Swapping side chains on a nanobody against an HxlR family regulator

A lone phenylalanine, set on a helix with several arginines around it, marks this site on an HxlR family transcriptional regulator from Aerococcus. The binder is a nanobody (VHH) with three binding loops, CDR1, CDR2 and CDR3. However plausible they look, the structures and binding effects described here are computed and have not been measured.

Target sequence: MSEQHIPSLCRKFEQGFQLLGKKWNGLIIQSLLKGPLRFSELRDHIDGISDRVLTERLRELTCLGILERVTQCSDCHKYTYYALTQKGQDLETVLTSLHSWSDEWVELDK

Starting nanobody: EVQLVESGGGLVQPGGSLRLSCAASGFPFSDFFISWVRQAPGKGLEWVATIFPDGDSTDYVDSVKGRFTISRDNAKKSLYLQMNSLRAEDTAVYYCARSDGPDYPSDYRGQGTLVTVSS

Co-folded model of the target and the binder:
Amino acid sequence: MSEQHIPSLCRKFEQGFQLLGKKWNGLIIQSLLKGPLRFSELRDHIDGISDRVLTERLRELTCLGILERVTQCSDCHKYTYYALTQKGQDLETVLTSLHSWSDEWVELDK
Amino acid sequence: EVQLVESGGGLVQPGGSLRLSCAASGFPFSDFFISWVRQAPGKGLEWVATIFPDGDSTDYVDSVKGRFTISRDNAKKSLYLQMNSLRAEDTAVYYCARSDGPDYPSDYRGQGTLVTVSS
Repeated sequence: MSEQHIPSLCRKFEQGFQLLGKKWNGLIIQSLLKGPLRFSELRDHIDGISDRVLTERLRELTCLGILERVTQCSDCHKYTYYALTQKGQDLETVLTSLHSWSDEWVELDK
Repeated sequence: EVQLVESGGGLVQPGGSLRLSCAASGFPFSDFFISWVRQAPGKGLEWVATIFPDGDSTDYVDSVKGRFTISRDNAKKSLYLQMNSLRAEDTAVYYCARSDGPDYPSDYRGQGTLVTVSS
């Protein structure tokens, strides 16, 4: 090993941080922790996100296996929902820790 | 009941123009992505264009970019397709389709309107 060691960053950790460090991704995942949502429900839940940006993020998160589209019939109509996969759901612990840290340290404008 | 009713199809010469309309009812139109899809004789369905719920973002298949313009009027619950510089290959039945997401395929589709581009 080296004589002086600065801990290297794990490549898997870097990939995870790039995922969560992209604007909106954490909020989208947080919004879905309690269950599936429609596109319009996600847009309305996340202040300031545009339809275009939400579309791009949902496609990316689906491609990464974090969420999936689920189709349900209700009253003879098909509805499409976004839901977390197990991979996505396992991020709950990370988001819970971030929420706790934010509750302690973040100051909001009054 | 969800209804999507297309109109505006007809016979037009190559290079001509048509404007298709779609009247929607039975659902909160402004919450949905709305698309035009088409089916040429003896072919499968082809996605043509999509407009986002807010009306500000649009996507087109490459073969119609610069010639077709999709638009919506959320107050009138109406979708439009302005088709310019029409070609014989644009001959198809055109359908109005909705989805609660950005991706095709849709959950509802109208009955279609026929566009024939012929000399």

Numbering is sequential along each chain and follows no antibody scheme. Each variant makes one swap in the incumbent, the best design so far, and is compared with it.

Q: What does D100E, a longer acid in CDR3, do to the starting nanobody?

A: Predicted affinity holds about level, and the starting design remains the incumbent. D100 rests against the target's R38 and forms a salt bridge with it; glutamate keeps only the bridge. Elsewhere, the binder's D103 and Y104 gain packing against the target's R59 and T80, respectively, while D103 loses its salt bridge to target R69 and binder Y108 lets go of target H77. The gains and losses may cancel.

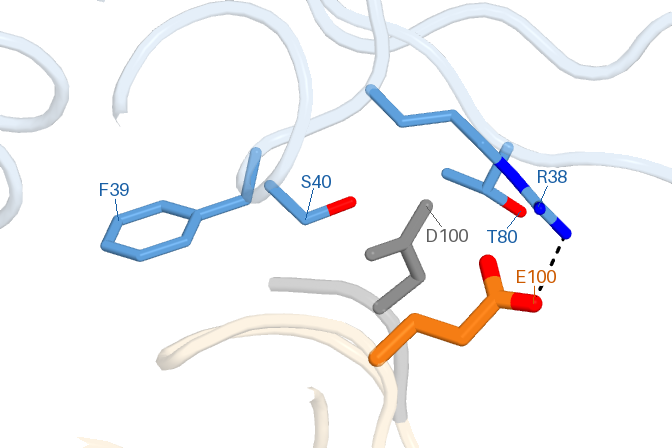
D100E beside target R38, F39, S40 and T80, with the old side chain gray, the new one orange and the target's residues blue. Dashes in these pictures mark polar contacts in a single prediction; the text counts only contacts that most of the models share.

Q: How does S106Y, which puts an aromatic ring into CDR3, fare?

A: Predicted affinity rises, and this variant becomes the incumbent. Neither serine nor tyrosine makes a lasting contact with the target, so direct contacts do not explain the gain. The binder's D100 trades its packing against target R38 for a hydrogen bond to the backbone of target T80, which suggests an indirect effect on how the loop sits.

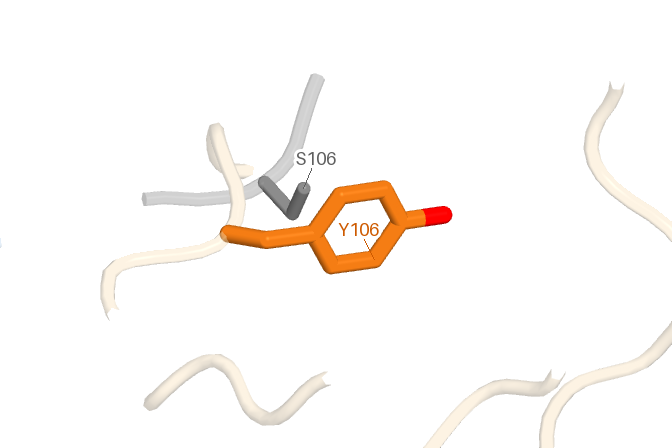
S106Y, with no target residue near enough to be drawn.

Q: What happens when D100W replaces a CDR3 acid with tryptophan?

A: Predicted affinity falls sharply, so D100 stays. The aspartate accepts a hydrogen bond from the backbone of target T80, whereas the tryptophan variant cannot be placed reliably on the target. A bulky indole is probably a poor substitute for a small carboxylate beside this strand.

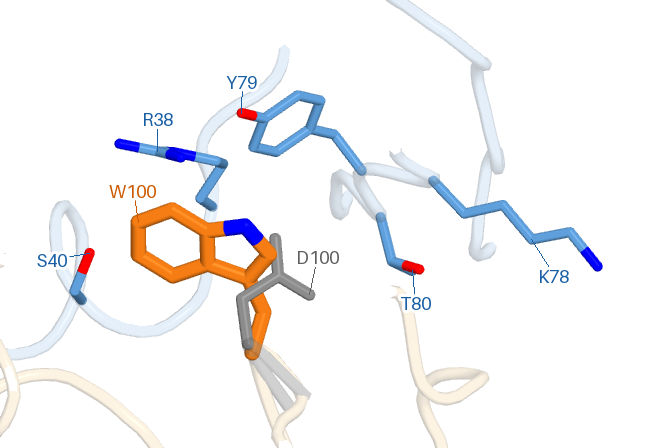
D100W, laid onto the earlier design's pose, with target R38, S40, K78, Y79 and T80.

Q: In CDR2, what comes of exchanging one ring for another with F52H?

A: The result is a large fall in predicted affinity, and the swap is dropped. F52 lies against the target's D51, R52 and T55, all in a helix. With histidine, no dependable binding arrangement emerges. Its smaller, more polar ring may cover that surface poorly.

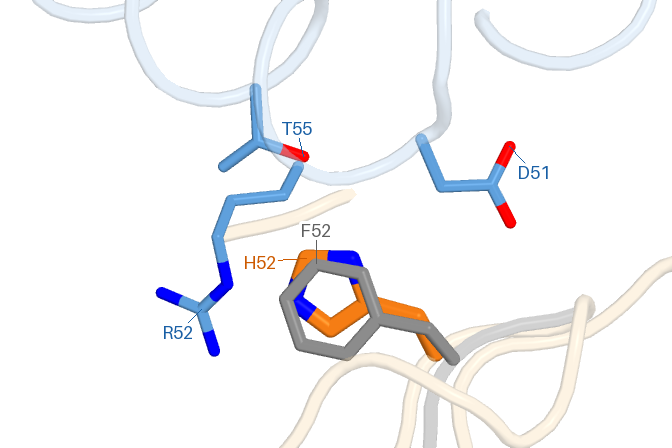
F52H with target D51, R52 and T55.

Q: And F52A, at the same position?

A: Again predicted affinity falls steeply, and the incumbent stands. Alanine leaves only a methyl group where the ring met target D51, R52 and T55, and the nanobody's placement becomes uncertain. Even charged residues have carbon atoms to pack against, and covering them appears to matter here.

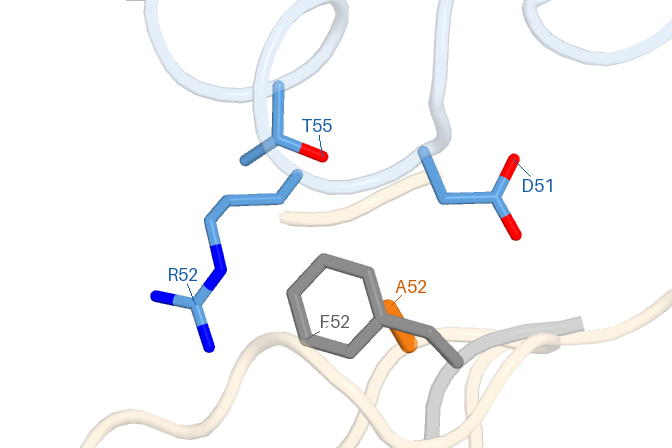
F52A with target D51, R52 and T55.

Q: What is the effect of P102S in CDR3?

A: Predicted affinity falls, so proline is kept. P102 sits against the target's F39 and T55. The serine variant adopts a different pose, in which the new residue only grazes target R38 and S40. Proline offers a nonpolar ring and restrains the backbone, and losing either property could account for the change.

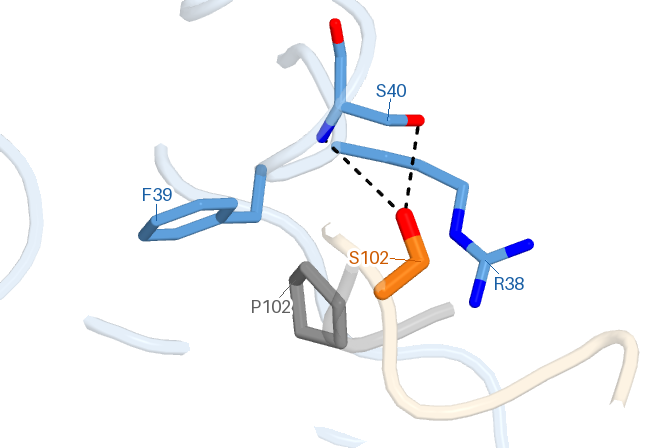
P102S, with the old binder laid onto the new pose, near target R38, F39 and S40.

Q: How does the design respond to D59Y in CDR2?

A: Its predicted affinity falls, and the swap is set aside. D59 forms a salt bridge with the target's R52, which neutral tyrosine cannot do, and the variant has no trustworthy modelled pose. The missing charge pair is the likely cost.

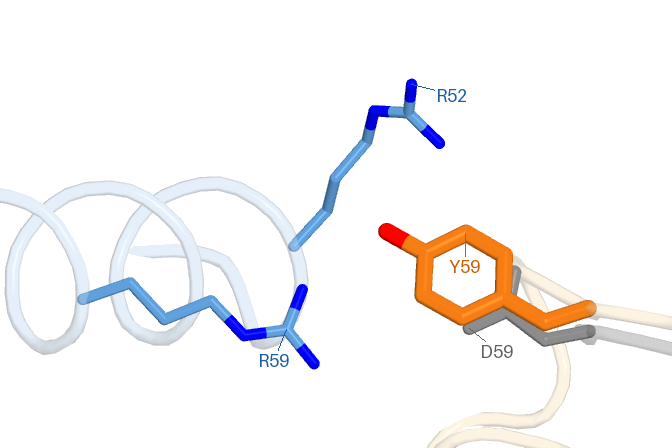
D59Y with target R52 and R59.

Q: What follows from adding a methyl group in CDR1 with S30T?

A: Predicted affinity is essentially unchanged, and S30 stays. Serine and threonine both merely brush the target's R43, so the extra methyl seems to have little to engage. The salt bridge between binder D103 and target R69 disappears without an evident penalty.

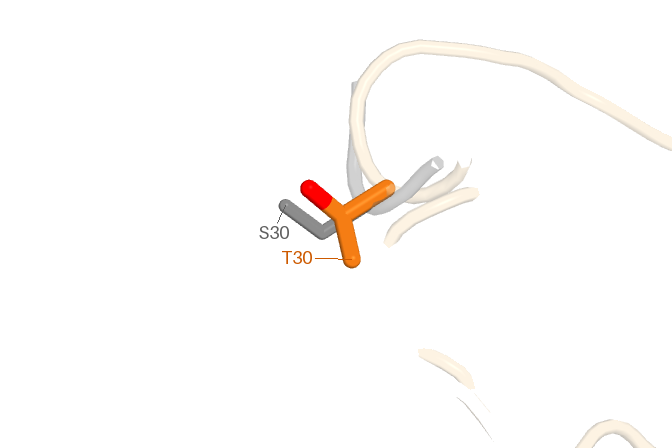
S30T, with no target residue close enough to be shown.

Q: Where does F52L, with an aliphatic side chain in CDR2, rank?

A: Predicted affinity falls, though less than with histidine or alanine, and phenylalanine remains. Leucine still touches the target's D51 but gives up the ring's contacts with R52 and T55. Binder Y108 also stops packing against target H77. Together, the three swaps suggest that nonpolar bulk helps at position 52 and that a broad phenyl ring supplies it best.

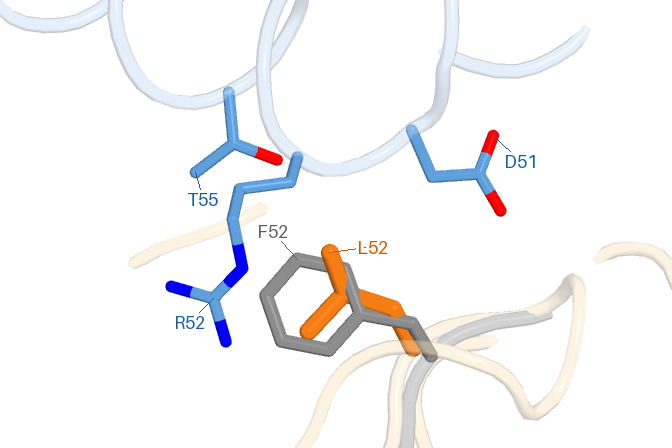
F52L with target D51, R52 and T55.

Q: What does D54S, which removes a charge from CDR2, bring?

A: Predicted affinity rises sharply, and the variant takes over as incumbent, carrying S106Y with it. D54 has a backbone hydrogen bond to the target's D51, but it also presses against that residue, bringing two negative charges close. Serine keeps the backbone bond and adds a hydrogen bond of its own to D51. Replacing repulsion with a hydroxyl donor probably explains the gain. The binder's S30 also picks up a backbone hydrogen bond to target R43, while binder D103 loses its bridge to target R69 and binder Y108 its packing against target H77.

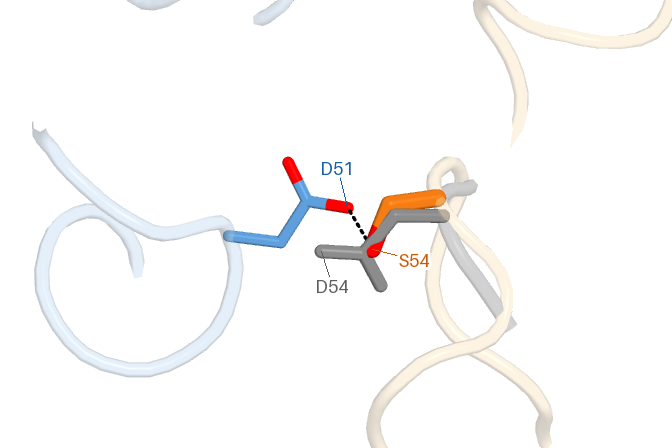
D54S beside target D51.

Q: What about D31I, which removes a charge from CDR1?

A: Predicted affinity falls a long way, and D31 is retained. The aspartate touches the target's S40 and forms a salt bridge with its R43, although it also lies near its acidic D44. Isoleucine keeps only the S40 contact, and the backbone bond from binder S30 to R43 goes too. Holding R43 seems to be worth much more than relieving the repulsion from D44.

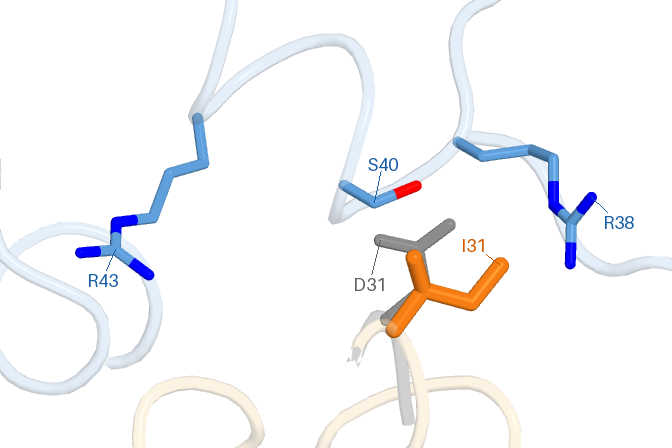
D31I with target R38, S40 and R43.

Q: How does F32Y, an added hydroxyl in CDR1, compare?

A: There is no appreciable change in predicted affinity, so the incumbent stays. F32 scarcely reaches the target's R38, while tyrosine forms a hydrogen bond with it. That bond may only repay the cost of taking both groups away from water.

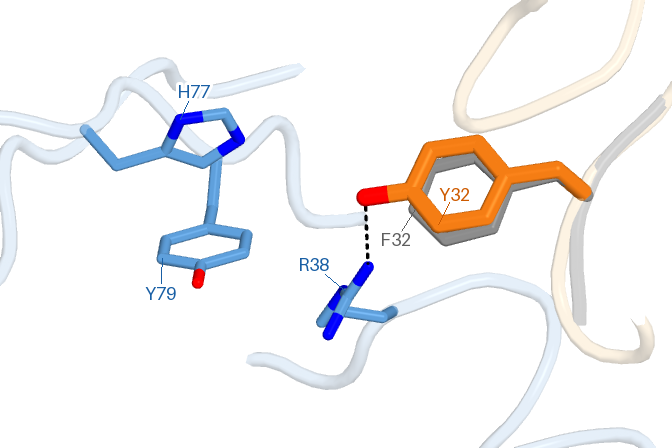
F32Y with target R38, H77 and Y79.

Q: What does D100W do now that the incumbent carries D54S?

A: Predicted affinity falls heavily here too, and the swap is discarded. Aspartate's salt bridge to target R38 and its bond to the backbone of target T80 give way to tryptophan packing against the target's R69, Y79 and T80, with a hydrogen bond to T80. The pose shifts. Binder P28 meets target Y79, binder D31 leaves target S40 and R43 for R38, and binder S30 loses its bond to R43. The new contacts apparently cannot make up for the displaced polar ones.

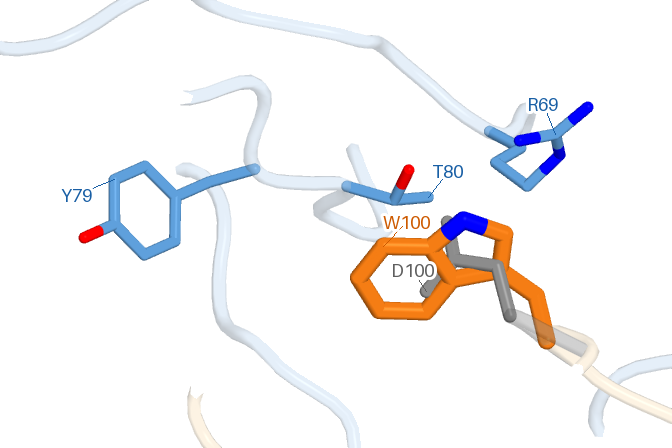
D100W, with the old binder laid onto the new pose, near target R69, Y79 and T80.

Q: What results from enlarging a CDR1 ring with F33W?

A: A fall in predicted affinity leaves the incumbent in place. F33 packs against the target's F39, and tryptophan reaches target T55 as well, but the pose moves. The binder's G26, P28 and D31 gain contacts with the target's H77, Y79 and R38, respectively. Meanwhile D31 loses target S40, and both it and binder S30 lose target R43. The larger ring may push CDR1 out of its preferred seat.

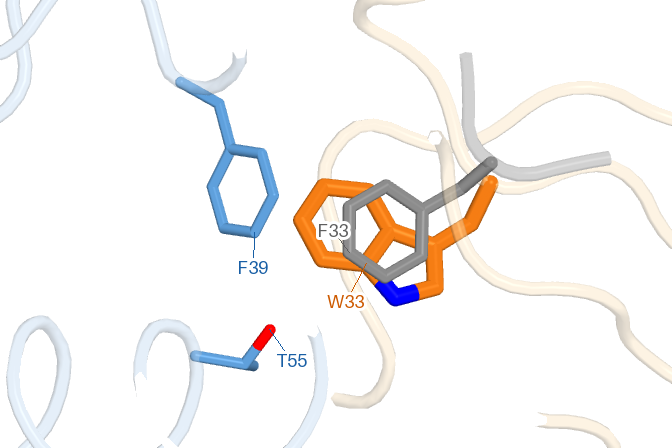
F33W with target F39 and T55.

Q: How does P53G in CDR2 turn out?

A: Predicted affinity falls by a wide margin, and P53 is kept. Proline nestles against the target's F39 and D51, while the glycine variant finds no convincing pose. Glycine removes that packing surface and probably loosens the loop that positions the binder's F52 and S54.

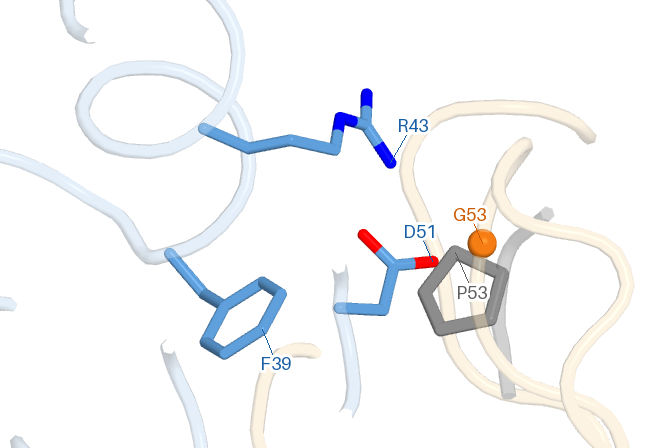
P53G with target F39, R43 and D51.

Q: What happens with F33N, a small polar side chain in CDR1?

A: This swap brings a steep fall in predicted affinity and is not kept. It removes the ring that meets the target's F39, and the complex can no longer be modelled with confidence. Taken with F33W, it suggests that position 33 needs a nonpolar side chain of about phenylalanine's size.

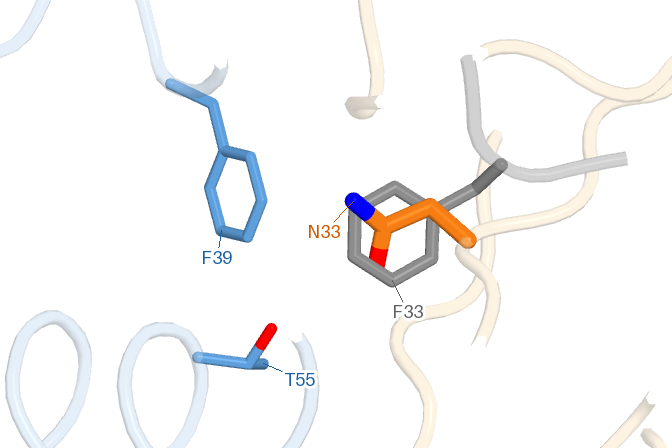
F33N with target F39 and T55.

Q: What comes of Y104G, which strips a side chain from CDR3?

A: Predicted affinity rises, making this variant the incumbent. Tyrosine lies against the target's R69, T80 and Y82, whereas glycine makes a backbone hydrogen bond to R69. Other binder residues gain contacts: R98 hydrogen-bonds to target H77, D100 packs against target Y79, and P105 meets target T71. Less bulk or greater backbone freedom may let the whole loop settle against the target's strands.

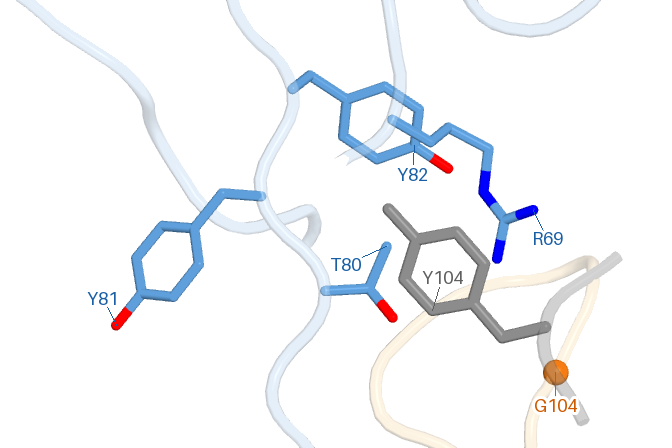
Y104G with target R69, T80, Y81 and Y82.

The best design of the series combines S106Y, D54S and Y104G. Its predicted affinity is far above that of the starting nanobody, and its interface is modelled with confidence.

Final nanobody: EVQLVESGGGLVQPGGSLRLSCAASGFPFSDFFISWVRQAPGKGLEWVATIFPSGDSTDYVDSVKGRFTISRDNAKKSLYLQMNSLRAEDTAVYYCARSDGPDGPYDYRGQGTLVTVSS

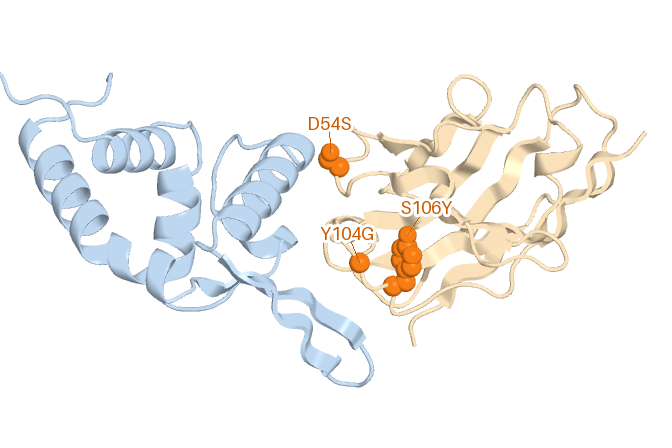
The whole final complex, with the target pale blue, the binder pale orange and the side chains that differ from the start as orange spheres.

On the target's helices, the predictions favor closely fitted nonpolar rings. The binder's F33, P53 and P102 gather around target F39, while binder F52 covers target D51, R52 and T55. Around this core they favor acids facing arginines: binder D31, D59 and D100 pair with target R43, R52 and R38, respectively, and glutamate serves about equally at 100. Binder D103 also pairs with target R59, though no swap tests it.

Opposite the target's D51, the predictions prefer a small, neutral hydrogen-bond donor, serine, at binder position 54. In CDR3 they favor glycine at 104, beside the strands, and tyrosine at 106, despite its lack of steady contact. The things to avoid in the binder are an acid at 54, tryptophan at 33 or 100, smaller or more polar replacements for the core phenylalanines and prolines, and loss of the acids at 31 and 59.